# A nanobody against a Thermocrispum DUF6188 family protein

The surface this nanobody covers is a stretch of β-strands bordered by acidic loops, with hydrophobic and basic side chains exposed across it. The target is a DUF6188 family protein from Thermocrispum, possibly a single domain of it. All structures and binding effects here come from computation, and none has been measured.

Target sequence: MDLGVAGQFIAEATGEFALVVRTDGGVEVRVESDFTVSGNRGTVTYSPDTITDSTVFNWLVGKRIIAAVVDDAGALTMTLADGTKISVPPDEEFEAWTLAGPGARKIVSMPGGELTVFSGDK

Starting nanobody: DVQLQASGGGSVQAGGSLRLSCVASQNITNDDLLGWYRQVPGSQRERVALIIGGYTAAAGSVEGRFTISRDNAKNSIYLQMNNLKPEDSAVYYCRAFFTEYYWGQGTQVTVSS

Numbering runs sequentially along each chain, without an antibody scheme. At the start, the binder's CDR2 lies against target Phe94, Met110, Pro111 and Phe118. CDR1 and CDR3 converge on target Lys106, while binder Arg47 and Arg95 pair with the acidic loops. Each round makes substitutions in the binder and compares the result with the reference, the best design so far.

## CDR2 and CDR1 beside an acidic loop

Round 1 puts arginine in place of Ala57, and predicted affinity is essentially unchanged. The CDR2 alanine only grazes target Glu93, whereas arginine rests against it and hydrogen-bonds to its backbone. Confining a long, flexible side chain may cost as much as these contacts return. The starting design remains the reference.

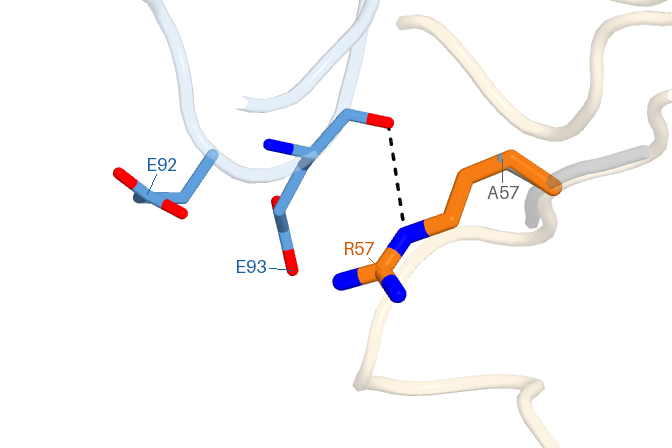
Arginine in place of Ala57 near target Glu92 and Glu93, with the old side chain gray, the new one orange and target residues blue. Only one of the repeated predictions is pictured each time, with dashes for its possible hydrogen bonds; the description keeps to bonds found in a majority of the models.

Round 2 combines leucine in place of Asp31 with lysine in place of Leu33, for a large predicted loss. In the reference, these CDR1 residues both touch the target: Asp31 meets Phe118 and makes a backbone hydrogen bond to Lys106, and Leu33 leans on Glu95. The variant has no reliable placement, so neither substitution can be singled out.

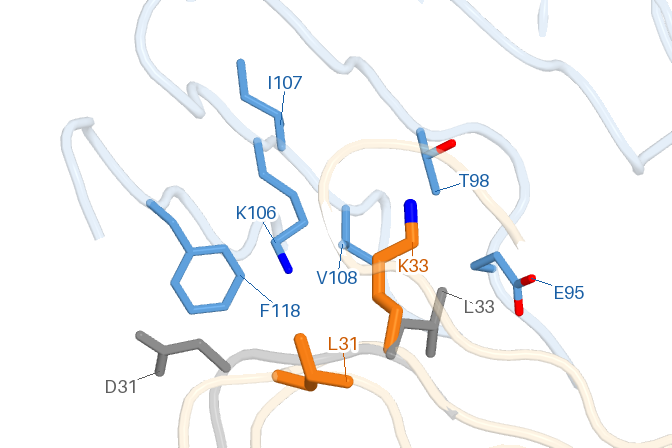
Leucine in place of Asp31 and lysine in place of Leu33, laid onto the earlier design's pose near target Glu95, Lys106 and Phe118.

In round 3, phenylalanine in place of Leu33 ranks far worse. No dependable pose emerges to show what becomes of the contact with target Glu95. Both side chains are hydrophobic, which suggests that the ring's size or shape is the difficulty.

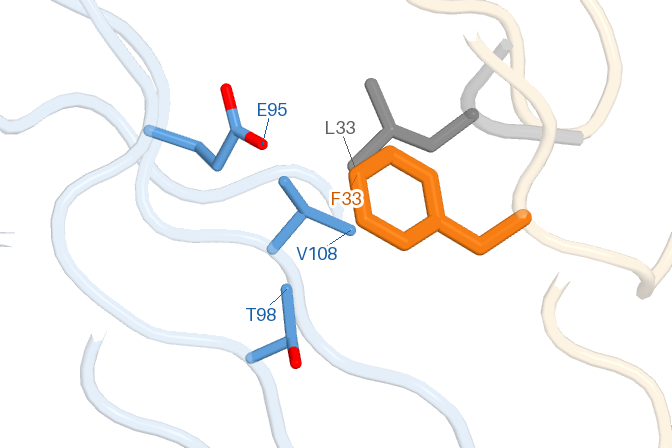
Phenylalanine in place of Leu33, with target Glu95, Thr98 and Val108.

## The charged groups around CDR3 and CDR1

Asparagine in place of Arg95, in round 4, is predicted to weaken binding. The CDR3 arginine forms salt bridges with target Glu32 and Glu95, though it also sits near the positive target Arg30. The shorter, neutral asparagine holds no lasting contact. Binder Arg47 gains a salt bridge to target Glu32 and a hydrogen bond to target Ser33, but the lost charge pairs apparently matter more than these or any relief from repulsion.

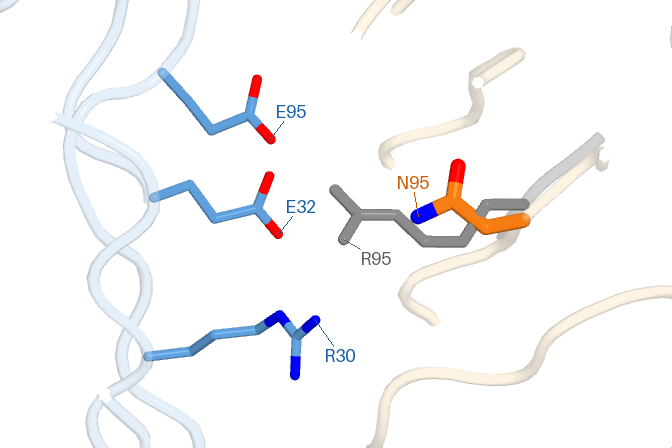
Asparagine in place of Arg95, with target Arg30, Glu32 and Glu95.

Round 5 tries isoleucine in place of Phe97, and predicted affinity falls sharply. The CDR3 phenylalanine covers target Thr98, Ala100 and Lys106, and its backbone hydrogen-bonds to that lysine. Isoleucine branches close to the backbone and may fit this spot poorly, although the variant's position is too uncertain to tell.

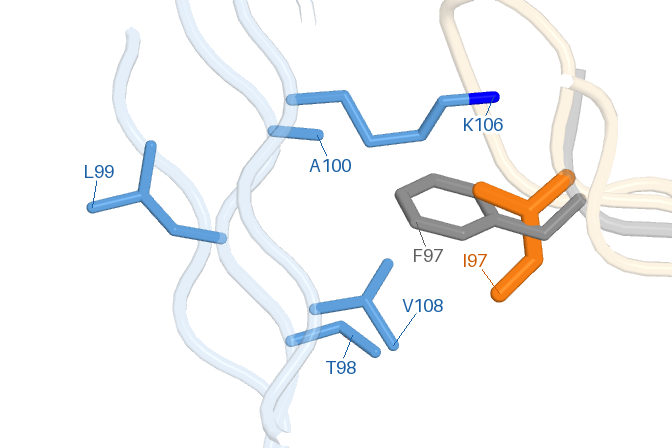
Isoleucine in place of Phe97, with target Thr98, Ala100 and Lys106.

Phenylalanine in place of Asp31 and methionine in place of Ala57 are together computed to be strongly unfavorable in round 6. The pair exchanges a small acid near target Lys106 and Phe118 for a ring, and lengthens the side chain beside target Glu93. Without a trustworthy model of the complex, their effects cannot be separated.

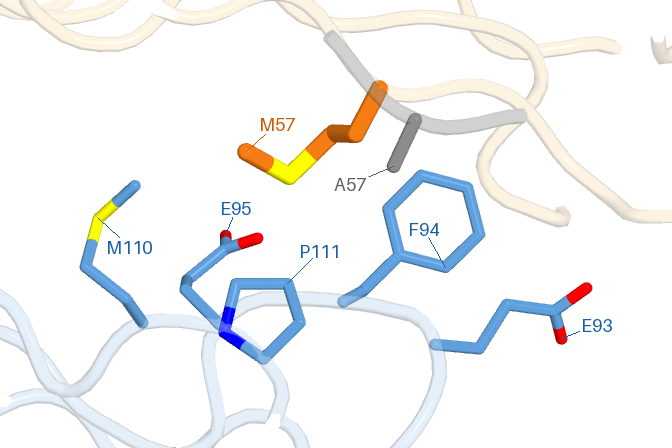
Methionine in place of Ala57, with target Glu93, Phe94 and Glu95.

Round 7 pairs glutamate in place of Asp31 with proline in place of Tyr101, and the design ranks far worse, with no settled pose. Glutamate keeps the charge but lengthens it. Proline constrains the CDR3 backbone and removes a tyrosine that lies against target Arg30 and hydrogen-bonds to target Thr98. Either could be responsible. The starting design is still the reference.

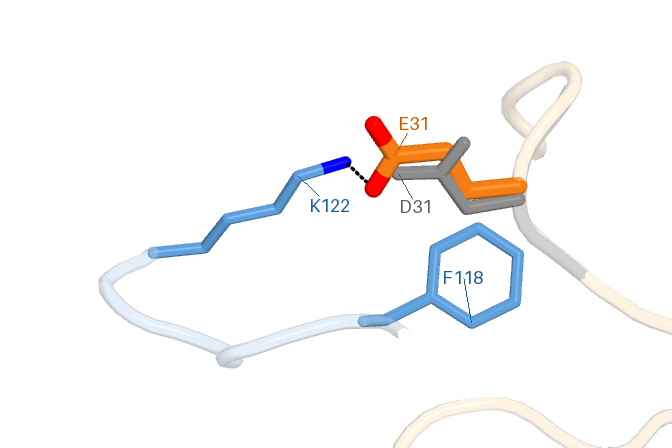
Glutamate in place of Asp31, with target Phe118 and Lys122.

## Around target Phe94 and Lys106

Round 8 puts phenylalanine in place of Leu50, for a predicted gain. The CDR2 leucine touches only target Phe94, while the ring also reaches Pro111. Aromatic rings sit well against both phenylalanine and proline, and this broader nonpolar contact seems to outweigh a lost hydrogen bond between binder Tyr37 and target Glu32. The Phe50 design becomes the reference.

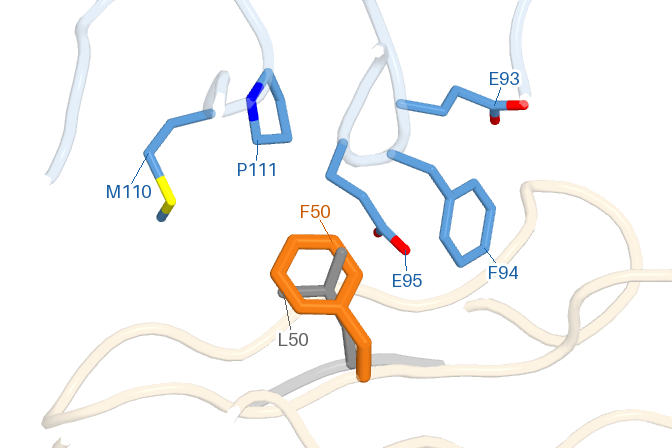
Phenylalanine in place of Leu50, with target Phe94, Met110 and Pro111.

With tryptophan in place of Phe50 in round 9, predicted affinity falls. The indole keeps target Phe94 and Pro111, adds Met110 and hydrogen-bonds to Glu95, and binder Tyr37 recovers its bond to target Glu32. These contacts do not explain the loss, though the larger ring may be harder to accommodate. Phe50 stays.

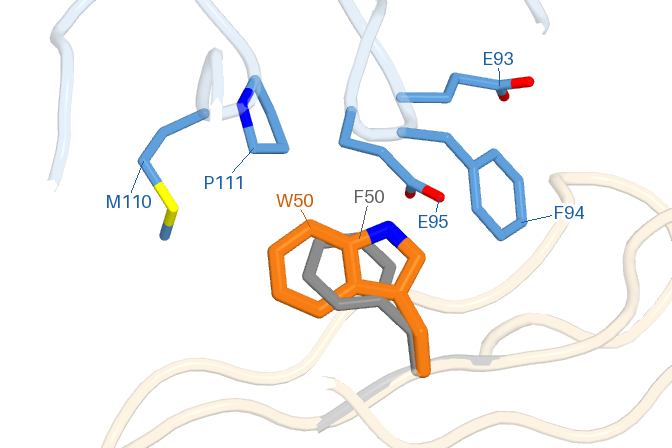
Tryptophan in place of Phe50, with target Phe94, Glu95, Met110 and Pro111.

Round 10 tests isoleucine in place of Phe97 on the Phe50 reference and gives a large predicted loss. This time a pose is available: the backbone hydrogen bond to target Lys106 survives, but the packing against Thr98, Ala100 and Lys106 disappears. Binder Tyr37 regains target Glu32 and binder Tyr101 reaches target Glu28, yet these do not appear to make up for it.

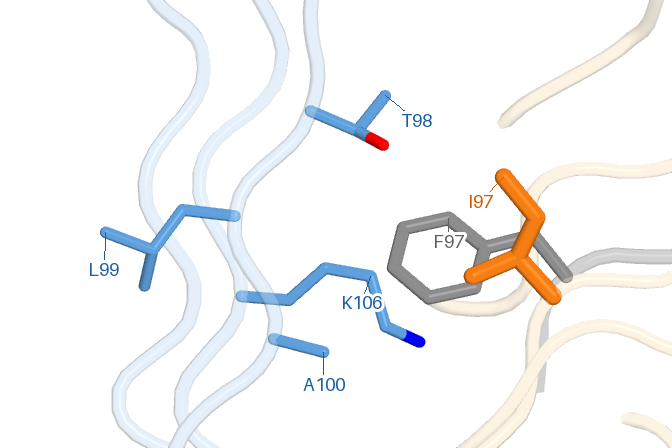
Isoleucine in place of Phe97, with target Thr98, Leu99, Ala100 and Lys106.

In round 11, phenylalanine in place of Ala59 is predicted to weaken binding greatly. The CDR2 alanine sits against target Phe94, next to the backbone hydrogen bond from binder Gly60 to target Glu93. The variant cannot be placed with any certainty, perhaps because so close an approach leaves no room for a ring.

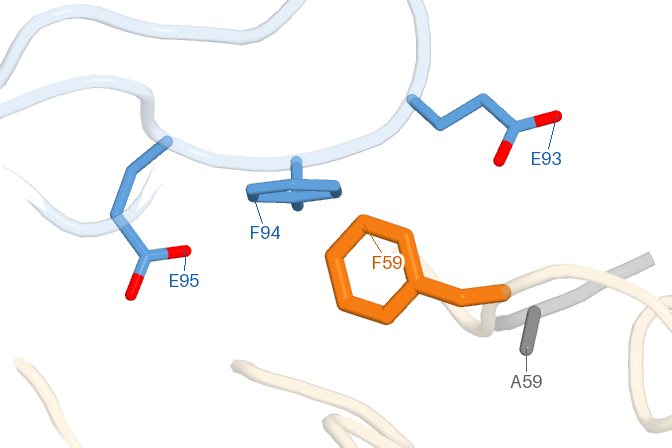
Phenylalanine in place of Ala59, with target Glu93, Phe94 and Glu95.

Phenylalanine in place of Tyr55 together with aspartate in place of Phe97 ranks far worse in round 12. The former removes a hydroxyl from the CDR2 ring that meets target Met110 and Pro111. The latter puts a charge where a nonpolar group covers target Thr98 and Ala100, which is a plausible cost. No credible pose is found, however, and neither change is tested alone. The Phe50 design remains the reference.

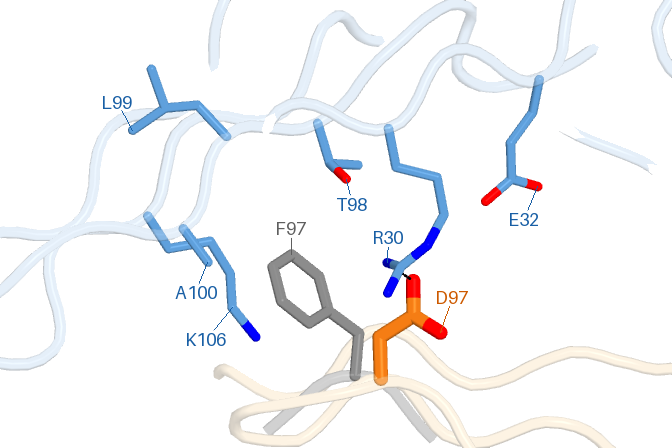
Aspartate in place of Phe97, with target Thr98, Ala100 and Lys106.

## Across the target's strands

Round 13 introduces leucine in place of Ile52, and predicted affinity rises. The CDR2 isoleucine touches target Met110 and Phe118. Leucine keeps both and extends to Val108 and Thr116, while binder Phe50 now meets target Met110. Moving the branch one carbon outward seems to fit this largely hydrophobic patch better at the same size. Leu52 joins Phe50 in the reference.

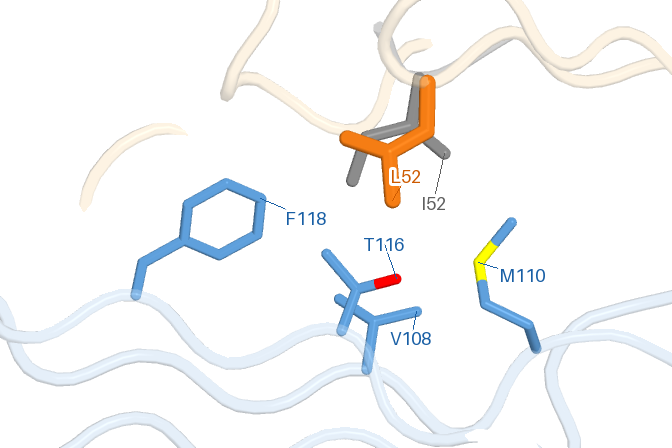
Leucine in place of Ile52, with target Val108, Met110, Thr116 and Phe118.

Serine in place of Leu33 brings a predicted loss in round 14. Leucine by now lies against target Val108 as well as Glu95, and serine trades this for a hydrogen bond to that glutamate. Binder Arg47 gains target Ser33 and Phe50 gains target Glu95, but Leu52 loses target Thr116 and Gly60 its bond to target Glu93. Taken with round 3, this suggests that the site suits a medium-sized aliphatic group. Leu33 stays.

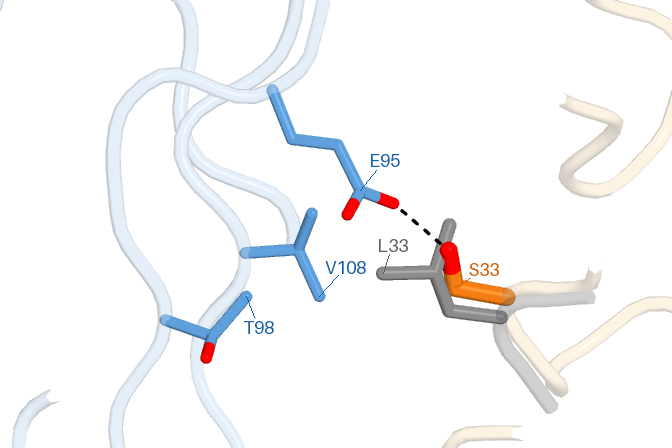
Serine in place of Leu33, with target Glu95, Thr98 and Val108.

Round 15 combines leucine in place of Phe97 with tryptophan in place of Tyr101, and the pair is computed to be favorable. Leucine gives up target Ala100 but keeps the backbone bond and, unlike isoleucine, still rests on target Thr98 and Lys106. Tryptophan retains tyrosine's contacts with target Arg30 and Thr98, including the hydrogen bond, and may offer the arginine a broader aromatic face. Binder Trp103 also reaches target Arg30, and binder Arg47 adds a hydrogen bond to target Ser33 and a salt bridge to target Glu95. The gain cannot be assigned to either substitution alone, and both enter the reference.

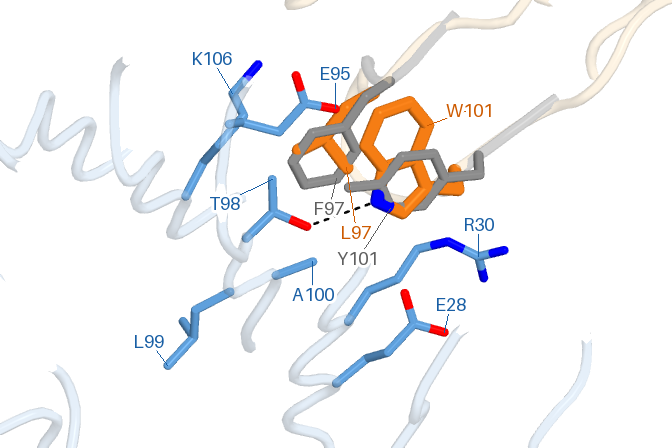
Leucine in place of Phe97 and tryptophan in place of Tyr101, with target Arg30, Thr98, Ala100 and Lys106.

In round 16, alanine in place of Leu52 ranks far worse. Its methyl group touches only target Phe118, leaving Val108, Met110 and Thr116 behind. Binder Arg47 also loses its salt bridge to target Glu95, and binder Thr99 parts from target Ala104. The unfilled hydrophobic patch is the likely cause, and Leu52 stays.

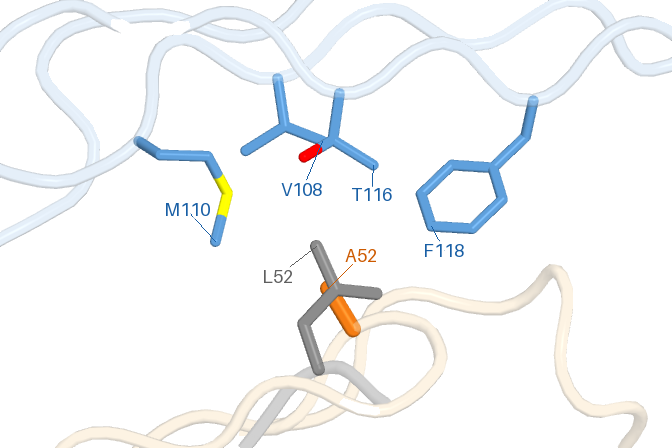
Alanine in place of Leu52, with target Val108, Met110, Thr116 and Phe118.

## The interface as a whole

The best design is the one from round 15, carrying Phe50, Leu52, Leu97 and Trp101. It ranks far better than the start, and its interface is modelled with confidence.

Final nanobody: DVQLQASGGGSVQAGGSLRLSCVASQNITNDDLLGWYRQVPGSQRERVAFILGGYTAAAGSVEGRFTISRDNAKNSIYLQMNNLKPEDSAVYYCRALFTEWYWGQGTQVTVSS

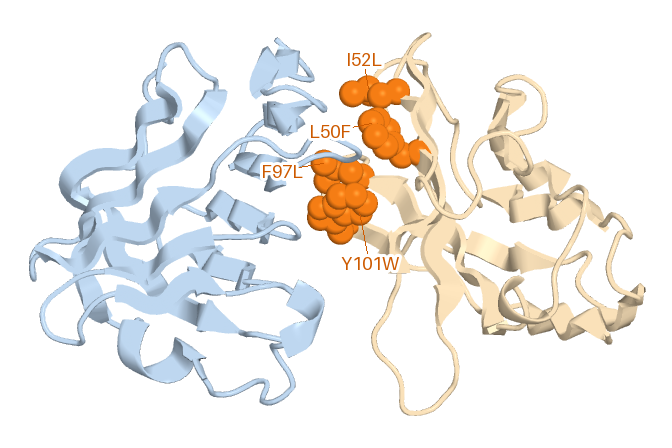
The whole final complex, with the target pale blue, the binder pale orange and the side chains that differ from the start as orange spheres.

The predictions favor closely fitted nonpolar side chains over the target's hydrophobic surface. Binder position 50 does best with phenylalanine against target Phe94 and Pro111, and position 52 with leucine across target Val108, Met110, Thr116 and Phe118. Leucine at 33 and a small residue at 59 are worth keeping. In CDR3, Leu97 and Trp101 are favored as a pair over target Lys106, Thr98 and Arg30.

The acidic loops appear to want positive charge, supplied by binder Arg95 and by Arg47, which is never varied. Target Lys106 is held by backbone hydrogen bonds and a salt bridge from binder Asp32. Every variant that replaces binder Asp31 ranks far worse, but each also carries another change, so its own role is unresolved.

The predictions argue against bulky rings at binder positions 33 and 59, tryptophan at 50, small residues at 33 and 52, isoleucine at 97 and asparagine at 95. An added hydrogen bond at 33, 50 or 57 brings no predicted gain, so on this surface the fit of a side chain seems a better guide than how many residues it touches.